The starting design is a 118-residue nanobody that sits against a bacterial restriction endonuclease subunit S, possibly a single domain of it, using all three CDR loops and part of its framework. Every structure here is computed, and every verdict on binding comes from a prediction rather than a measurement.

Target sequence: MVVPEGWEVVRLGDKAEIYRGGSPRPINLFLTTKSDGINWIKIGDVSPKSKFITSTQERIIPEGALYSRFVYQGDFILSNSMSFGRAYILKIDGCIHDGWLTIQKYNECFDTDFLYYTLHSKNILLQY

Starting nanobody: EVQLQESGGGLVQAGGSLRLSCAASGSIISVRVMGWYRQAPGKQREVVAVITSRRKAYYVDSVKGRFTISRDNAKNTVYLQMNSLKPEDTAVYYCNVAAQIGFIRIEWGKGTLVTVSS

Modelled complex:
């Protein structure tokens, strides 16, 4: 692969864990308002100007964790089309649907703020 | 191939305690989520607790403060410490897992009976 002039390749696969999200199906059977629910993290829960995800509008019953990807405070999430979207840092735990990717266990190799800046640099290619 | 072996069920007086365990074995790359469910006679099976690979635990309200789920990732084993047991906790308890074996497999144990007498 030819890397364009002024671009760098950053390999994440050796330095962090990267996973796709997943959705319990049909999702409406898993949604809950109960206090024992797990945060269900959707694109609508983020602001384009925000660095962080701090809350969700919906939750899922705990069984949903078997069918989804669980994410933790400090993890990154980003849309599957990262080149057109933003990365966010979680301030909450929860589950993410299959339109998200998550970057986990990166702190051995990356400072959180450094990784955030890197993911938002327009001259960086991410290699998973 | 994922096989689950539950143990620890039995008869106990109300207010007593039991500890359930369930070991997952087979051609397992990793176990993502482990959980406990129960089914009382004449009722639908319900989730009791789930625990993630980094040990974040979730409980239904009816058992919060009395039950503790934990796991040993090296042994692929999940535990349920049940304290302050009540007659309404009487049920067959099942473990289940979401395990990676090339693809994600949801597997259920055969169950262990817990009877709480008044």
């Amino acid at each position: 692969m030819v890397v364009p002039e002024g671009w760098e390749v950053v390999r994440l696969g050796d330095k962090a864990e990267i996973y796709r999200g997943g959705s319990p199906r049909p999702i409406n059977l898993f949604l809950t308002t109960k206090s024992d629910g797990i945060n269900w993290i959707k694109i609508g829960d983020v602001s384009p100007k925000s660095k962080f995800i701090t809350s969700t509008q919906e939750r899922i019953i705990p069984e949903g964790a078997l069918y989804s990807r669980f994410v933790y405070q400090g993890d990154f999430i980003l849309s599957n089309s990262m080149s057109f979207g933003r990365a966010y840092i979680l301030k909450i735990d929860g589950c993410i649907h299959d339109g998200w990717l998550t970057i986990q266990k990166y702190n051995e190799c990356f400072d959180t703020d450094f990784l955030y800046y890197t993911l938002h640099s327009k001259n960086i290619l991410l290699q998973y | 191939e994922v096989q689950l072996q539950e143990s620890g069920g039995g008869l106990v007086q109300a207010g007593g305690s039991l500890r359930l365990s369930c070991a997952a074995s087979g051609s397992i790359i990793s176990v993502r989520v482990m959980g406990w469910y129960r089914q009382a006679p004449g009722k639908q099976r319900e989730v009791v607790a789930v625990i993630t690979s980094r040990r974040k635990a979730y409980y239904v309200d009816s058992v919060k403060g009395r039950f503790t789920i934990s796991r040993d990732n090296a042994k692929n084993t999940v535990y349920l410490q049940m304290n302050s047991l009540k007659p309404e906790d009487t049920a067959v308890y099942y473990c289940n897992v979401a395990a990676q074996i090339g693809f994600i497999r949801i597997e259920w144990g055969k169950g262990t009976l817990v009877t709480v007498s008044s």

Numbering is sequential along each chain, not by an antibody scheme. The nanobody's V33, Y37, V50, N96, A98 and I106 gather around a short target helix that includes P62, E63, A65, L66 and Y67. In CDR1, R32 hydrogen-bonds to the backbone of target S68, close to the like charge of target R69. CDR2 covers target F70 and Y72, and its R54 and K56 form salt bridges with target D75 and D93. Each trial mutates the incumbent, the best nanobody so far.

The first trial combines R54V and Y58F, both in CDR2. Binding-wise, the variant is predicted to be severely impaired. In the incumbent, R54 lies against target Y72 and pairs with target D75, while Y58 rests on target I38, P62 and F70. Valine cannot form the salt bridge, and phenylalanine keeps the ring without its hydroxyl. The lost charge is a plausible cause, but the variant has no reliable pose and the mutations cannot be separated.

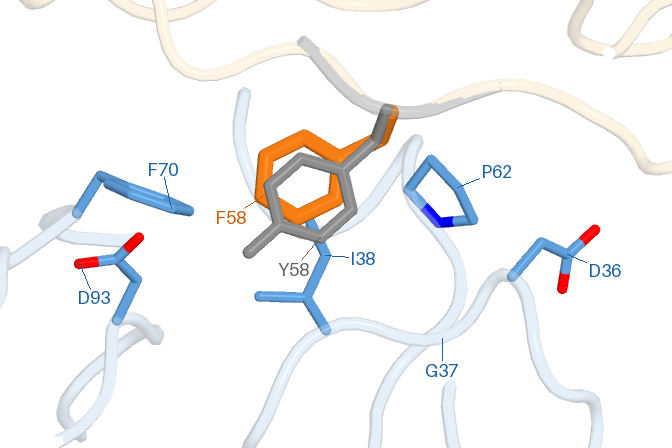
Y58F on the incumbent's pose near target I38, P62 and F70, with the old side chain gray, the new one orange and target residues blue. These views use one predicted model apiece and draw its polar contacts as dashes; some don't hold up in repeat predictions, and the text doesn't count them.

Introducing R54I and K56N into the binder sharply lowers its predicted affinity. Neither replacement is charged, so the salt bridges to target D75 and D93 can no longer form. No trustworthy complex emerges, which suggests that this acidic edge of the site needs at least one of its positive partners.

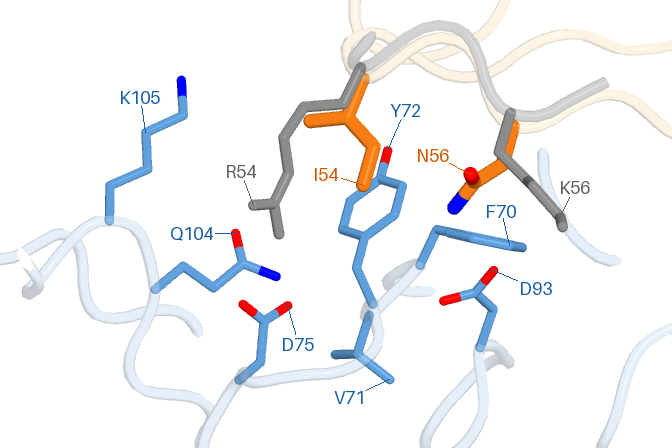
R54I and K56N on the incumbent's pose, beside target F70, Y72, D75 and D93.

Introduced together, R54F and N96D are a major setback for predicted binding. Phenylalanine could in principle stack on target Y72, but it offers target D75 no charge. In CDR3, N96 touches target L66, and aspartate would put a charge against that hydrocarbon side chain. Either could hurt, and the pose is too uncertain to say which does.

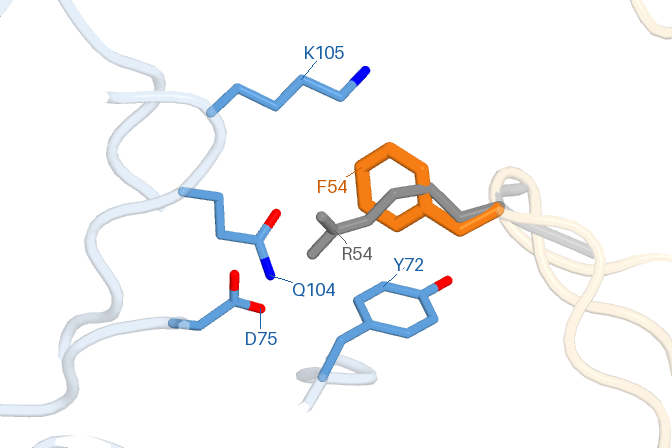
R54F on the incumbent's pose, near target Y72 and D75.

The variant with V33M and V97I is dropped, as it is expected to bind far worse. V33 in CDR1 fits against target A65 and L66, whereas V97 in CDR3 only grazes that leucine. Both replacements are larger and may crowd the helix, though no dependable pose is available to confirm it.

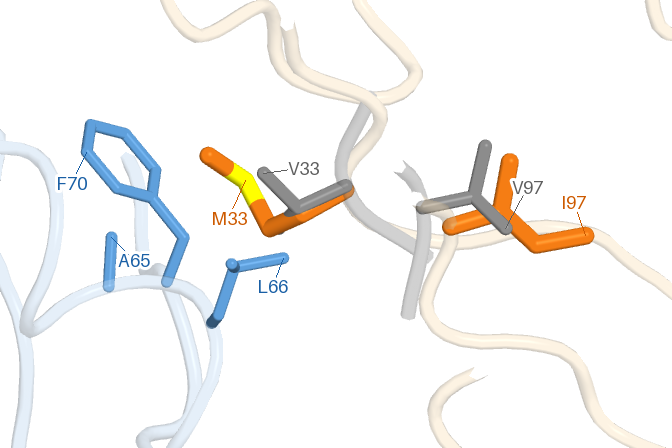
V33M and V97I near target A65, L66 and F70.

The next trial is F103D, in CDR3. Predicted binding is greatly improved, and the variant becomes the incumbent. Neither residue holds a steady contact with the target, so local contacts do not explain the gain. The changes appear elsewhere: the binder's R32 adds hydrogen bonds to the backbone of target A65 and L66, and its Y37 gains one to target E63. Replacing an unpartnered hydrophobic ring with a charge may let the loop, and so the nanobody, settle differently.

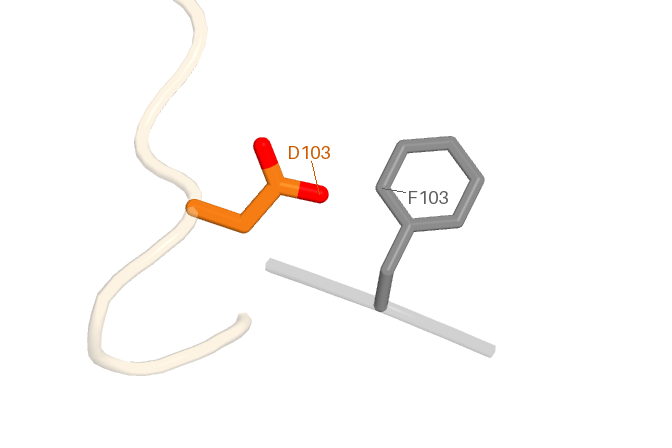
F103D with the old binder laid onto the new pose, and no target residue close enough to be drawn.

Introducing A98W, also in CDR3, lowers the computed affinity steeply. The small A98 sits directly against target L66. The variant cannot be placed with confidence, and the likely reason is that a rigid indole does not fit so close to the helix.

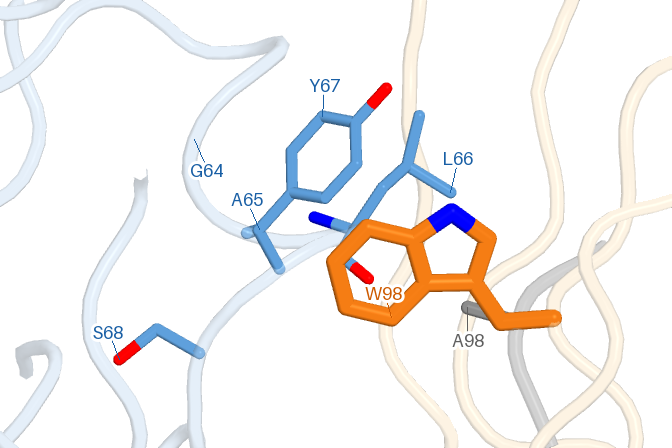
A98W on the incumbent's pose, beside target A65, L66, Y67 and S68.

As a pair, Y58N and I101Q are a large predicted setback. Asparagine removes the ring that covers target I38, P62 and F70, while the binder's I101 only brushes the target around R20, Y67 and R69. Position 58 has more packing to lose and is the stronger suspect, but without a settled pose this remains an inference.

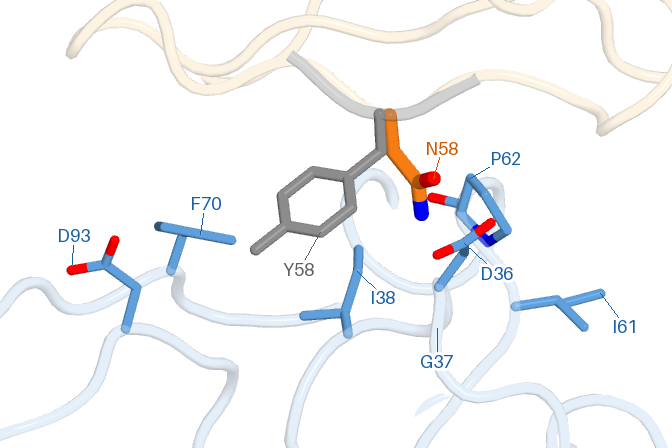
Y58N on the incumbent's pose, near target I38, P62 and F70.

The T52F variant, altered in CDR2, is set aside with much weaker predicted binding. T52 touches target F70 and hydrogen-bonds to target Y72. Phenylalanine reaches target I38, A65 and F70 but cannot make that bond. Meanwhile the binder's V33 leaves target A65, and its Y37 loses the bond to target E63. The added bulk seems to come at the expense of the neighbors' fit.

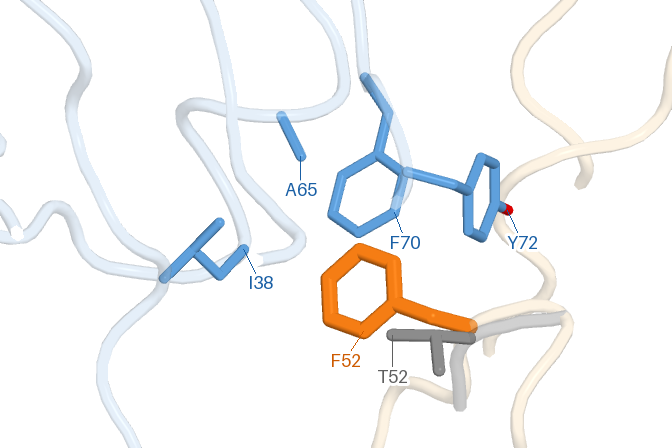
T52F with the old binder laid onto the new pose, among target I38, A65, F70 and Y72.

With R32S and I104F, modelled binding is heavily impaired. Serine gives up arginine's hydrogen bonds to the backbone of target A65, L66 and S68, and in CDR3 the new F104 lies on target S68 and R69 instead of Y67. The binder's S53 takes over hydrogen bonding to target Y72 from T52 and R54, and its Q100 meets target Y19. Nothing replaces the bonds to the end of the helix, which may be the main cost.

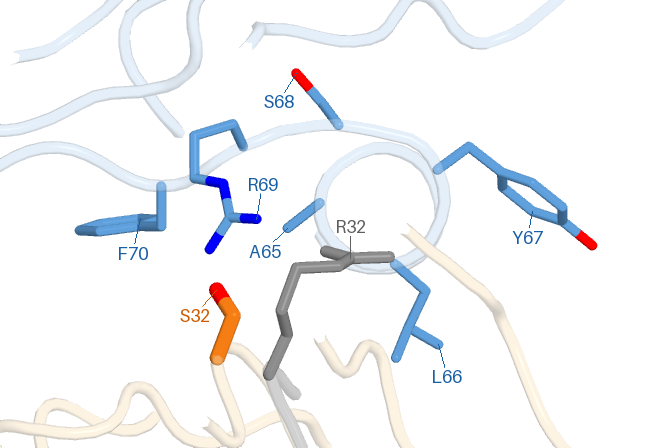
R32S beside target A65, L66, S68 and R69.

Introducing R32K and Y58F greatly lowers the expected affinity. Lysine keeps the positive charge near target R69 but makes none of arginine's backbone hydrogen bonds. The binder's Y37 also loses its bond to target E63, and its I104 leaves target Y67. Since F58 packs on the same residues as the tyrosine did, suspicion falls on position 32, where hydrogen bonding seems to matter more than charge.

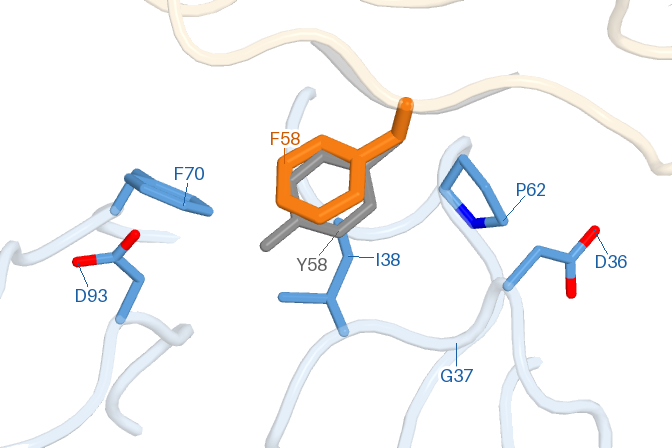
Y58F near target I38, P62 and F70.

Together, R54I and I104D are a severe setback for predicted binding, and yield no credible pose. One removes the partner of target D75, and the other puts a carboxylate where isoleucine met the ring of target Y67. Every replacement of R54 has fared badly, although always alongside another mutation.

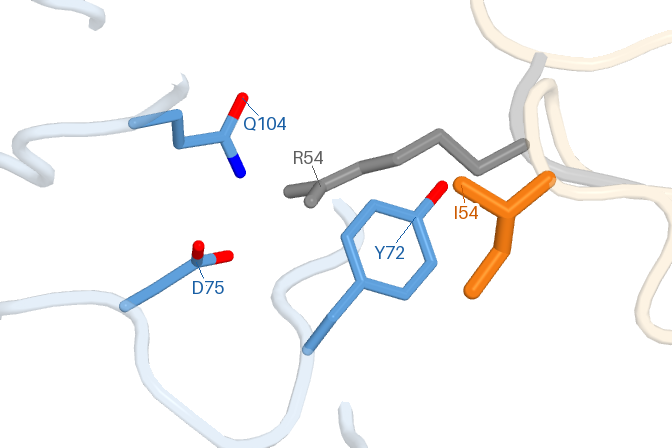
R54I near target Y72 and D75.

The variant with R32S and A98Q is kept as the new incumbent, since it is predicted to bind better. Serine again abandons the backbone of target A65, L66 and S68, but now Q98 hydrogen-bonds to those same residues. The pose shifts, with the binder's S53 and Q100 making the contacts seen in the earlier serine variant. Glutamine appears to take over arginine's job without bringing a positive charge near target R69. Such compensation would explain why R32S fares so differently here, though neither mutation is tested alone.

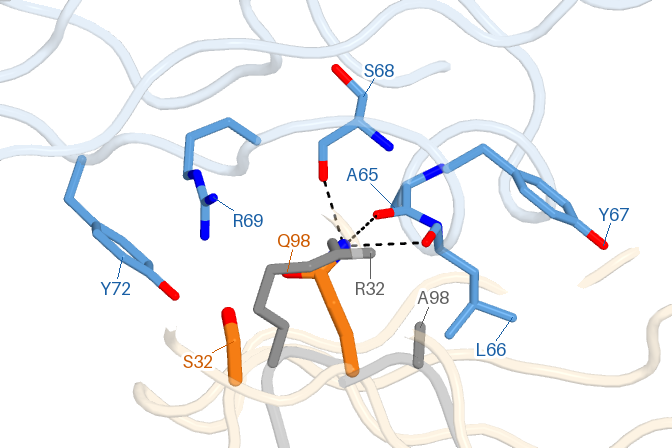
R32S and A98Q near target A65, L66, S68 and R69.

With Y58F and G102W, computed binding is improved, and both are carried forward. F58 preserves the packing on target I38, P62 and F70. In CDR3, G102 offered only a backbone hydrogen bond to target R69, whereas tryptophan spreads across target Y19, R20, L101 and Y128. The binder's D103 also gains a salt bridge with target R20. The newly covered surface is the likelier source of the gain, and the result suggests that the hydroxyl at 58 is dispensable.

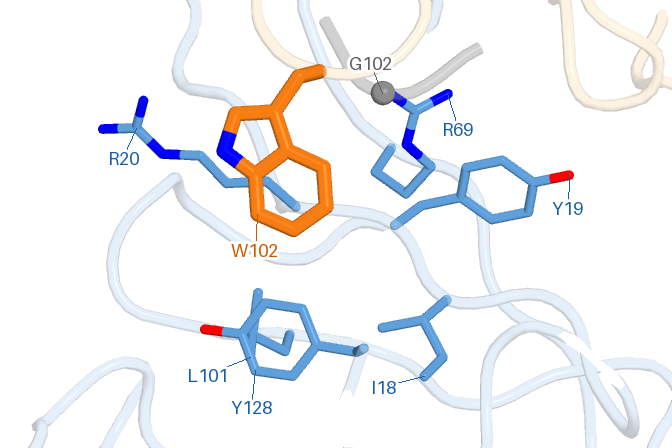
G102W among target Y19, R20, R69, L101 and Y128.

Introducing V31I and Q98K cuts the predicted affinity sharply. V31 in CDR1 rests on target Y19 and R69, but isoleucine makes no lasting contact. Lysine keeps the backbone bonds to target L66 and S68 and loses the one to A65. The damage spreads: the binder's Y37 and I101 lose hydrogen bonds to target E63 and R69, and its W102 slips off target Y19. Either mutation could be loosening the fit.

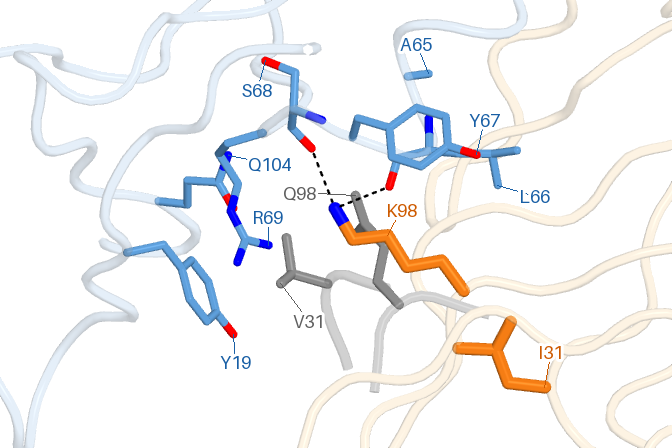
V31I and Q98K near target Y19, A65, L66, S68 and R69.

Introduced into this binder, F58A is a setback for predicted binding. Alanine still touches target P62 but falls short of target I38 and F70. As a lone mutation, it gives direct support to the idea that the ring earns its place by spanning this hydrophobic patch.

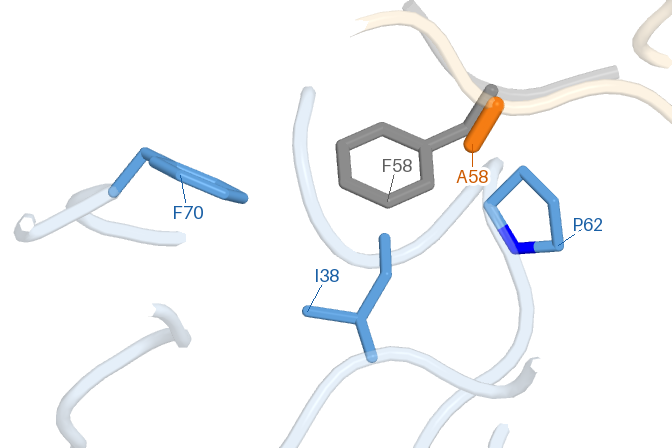
F58A beside target I38, P62 and F70.

The variant with Y59V and I104P is dropped for far weaker predicted binding. In CDR2, tyrosine and valine alike only skim the target. I104, however, lies along target Y67, S68 and R69, and proline keeps just a faint touch on the first two. Lost packing and a constrained CDR3 backbone are plausible causes, though Y59V may contribute.

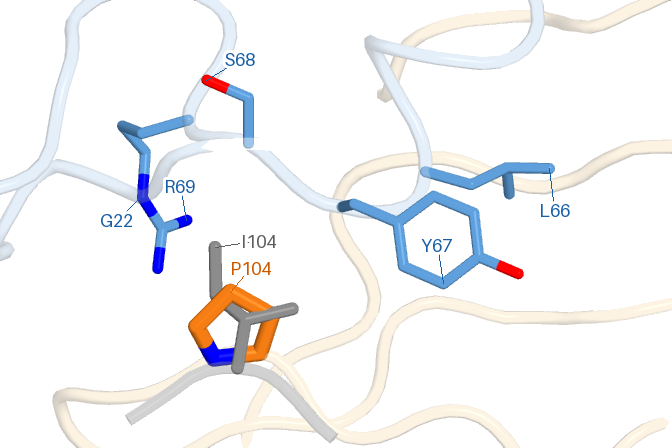
I104P near target Y67, S68 and R69.

With V50Y and Q98F, predicted binding is drastically impaired, and the incumbent stands. V50 in CDR2 nestles against target P62 and L66, where tyrosine may be too large. Phenylalanine at 98 cannot supply glutamine's hydrogen bonds and, like tryptophan before it, sets a ring against the helix. No convincing pose is found, so the cost cannot be divided between them.

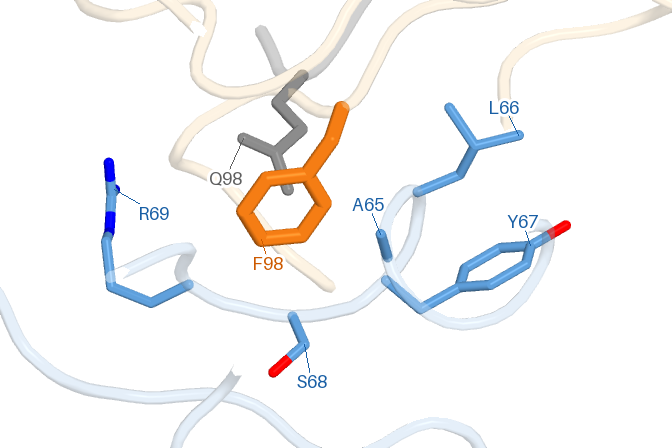
Q98F beside target A65, L66, Y67 and S68.

The best design overall carries R32S, Y58F, A98Q, G102W and F103D. It is predicted to bind far better than the starting nanobody, and its interface is modelled with confidence.

Final nanobody: EVQLQESGGGLVQAGGSLRLSCAASGSIISVSVMGWYRQAPGKQREVVAVITSRRKAFYVDSVKGRFTISRDNAKNTVYLQMNSLKPEDTAVYYCNVQAQIWDIRIEWGKGTLVTVSS

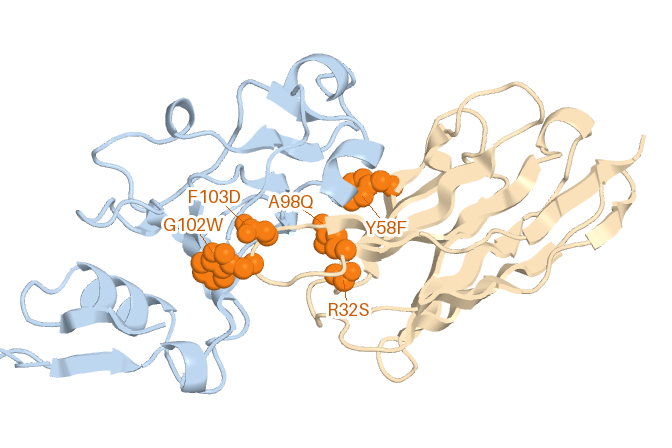
The final complex, with the target pale blue, the binder pale orange and the side chains that differ from the start as orange spheres.

For this target, the predictions favor a close fit around the helix bearing L66, with compact side chains at binder positions 33 and 50 and a hydrogen bond from Y37 to target E63. They also favor a hydrogen-bond donor for the backbone of target A65, L66 and S68, best supplied here by glutamine at 98 paired with serine at 32. Along CDR2, the preferred residues are threonine at 52 for target Y72, positive side chains at 54 and 56 for target D75 and D93, and an aromatic ring at 58 for target I38, P62 and F70. In CDR3, they are tryptophan at 102 for the patch around target Y19, aspartate at 103 near target R20, and isoleucine at 104 along target Y67 to R69.

The predictions disfavor aromatic bulk at 52 or 98, removing the ring at 58, and leaving the backbone at the end of the helix without a partner. Variants that enlarge 31, 33 or 50, or replace R54, K56 or I104, also fare poorly, though that evidence comes only from paired mutations.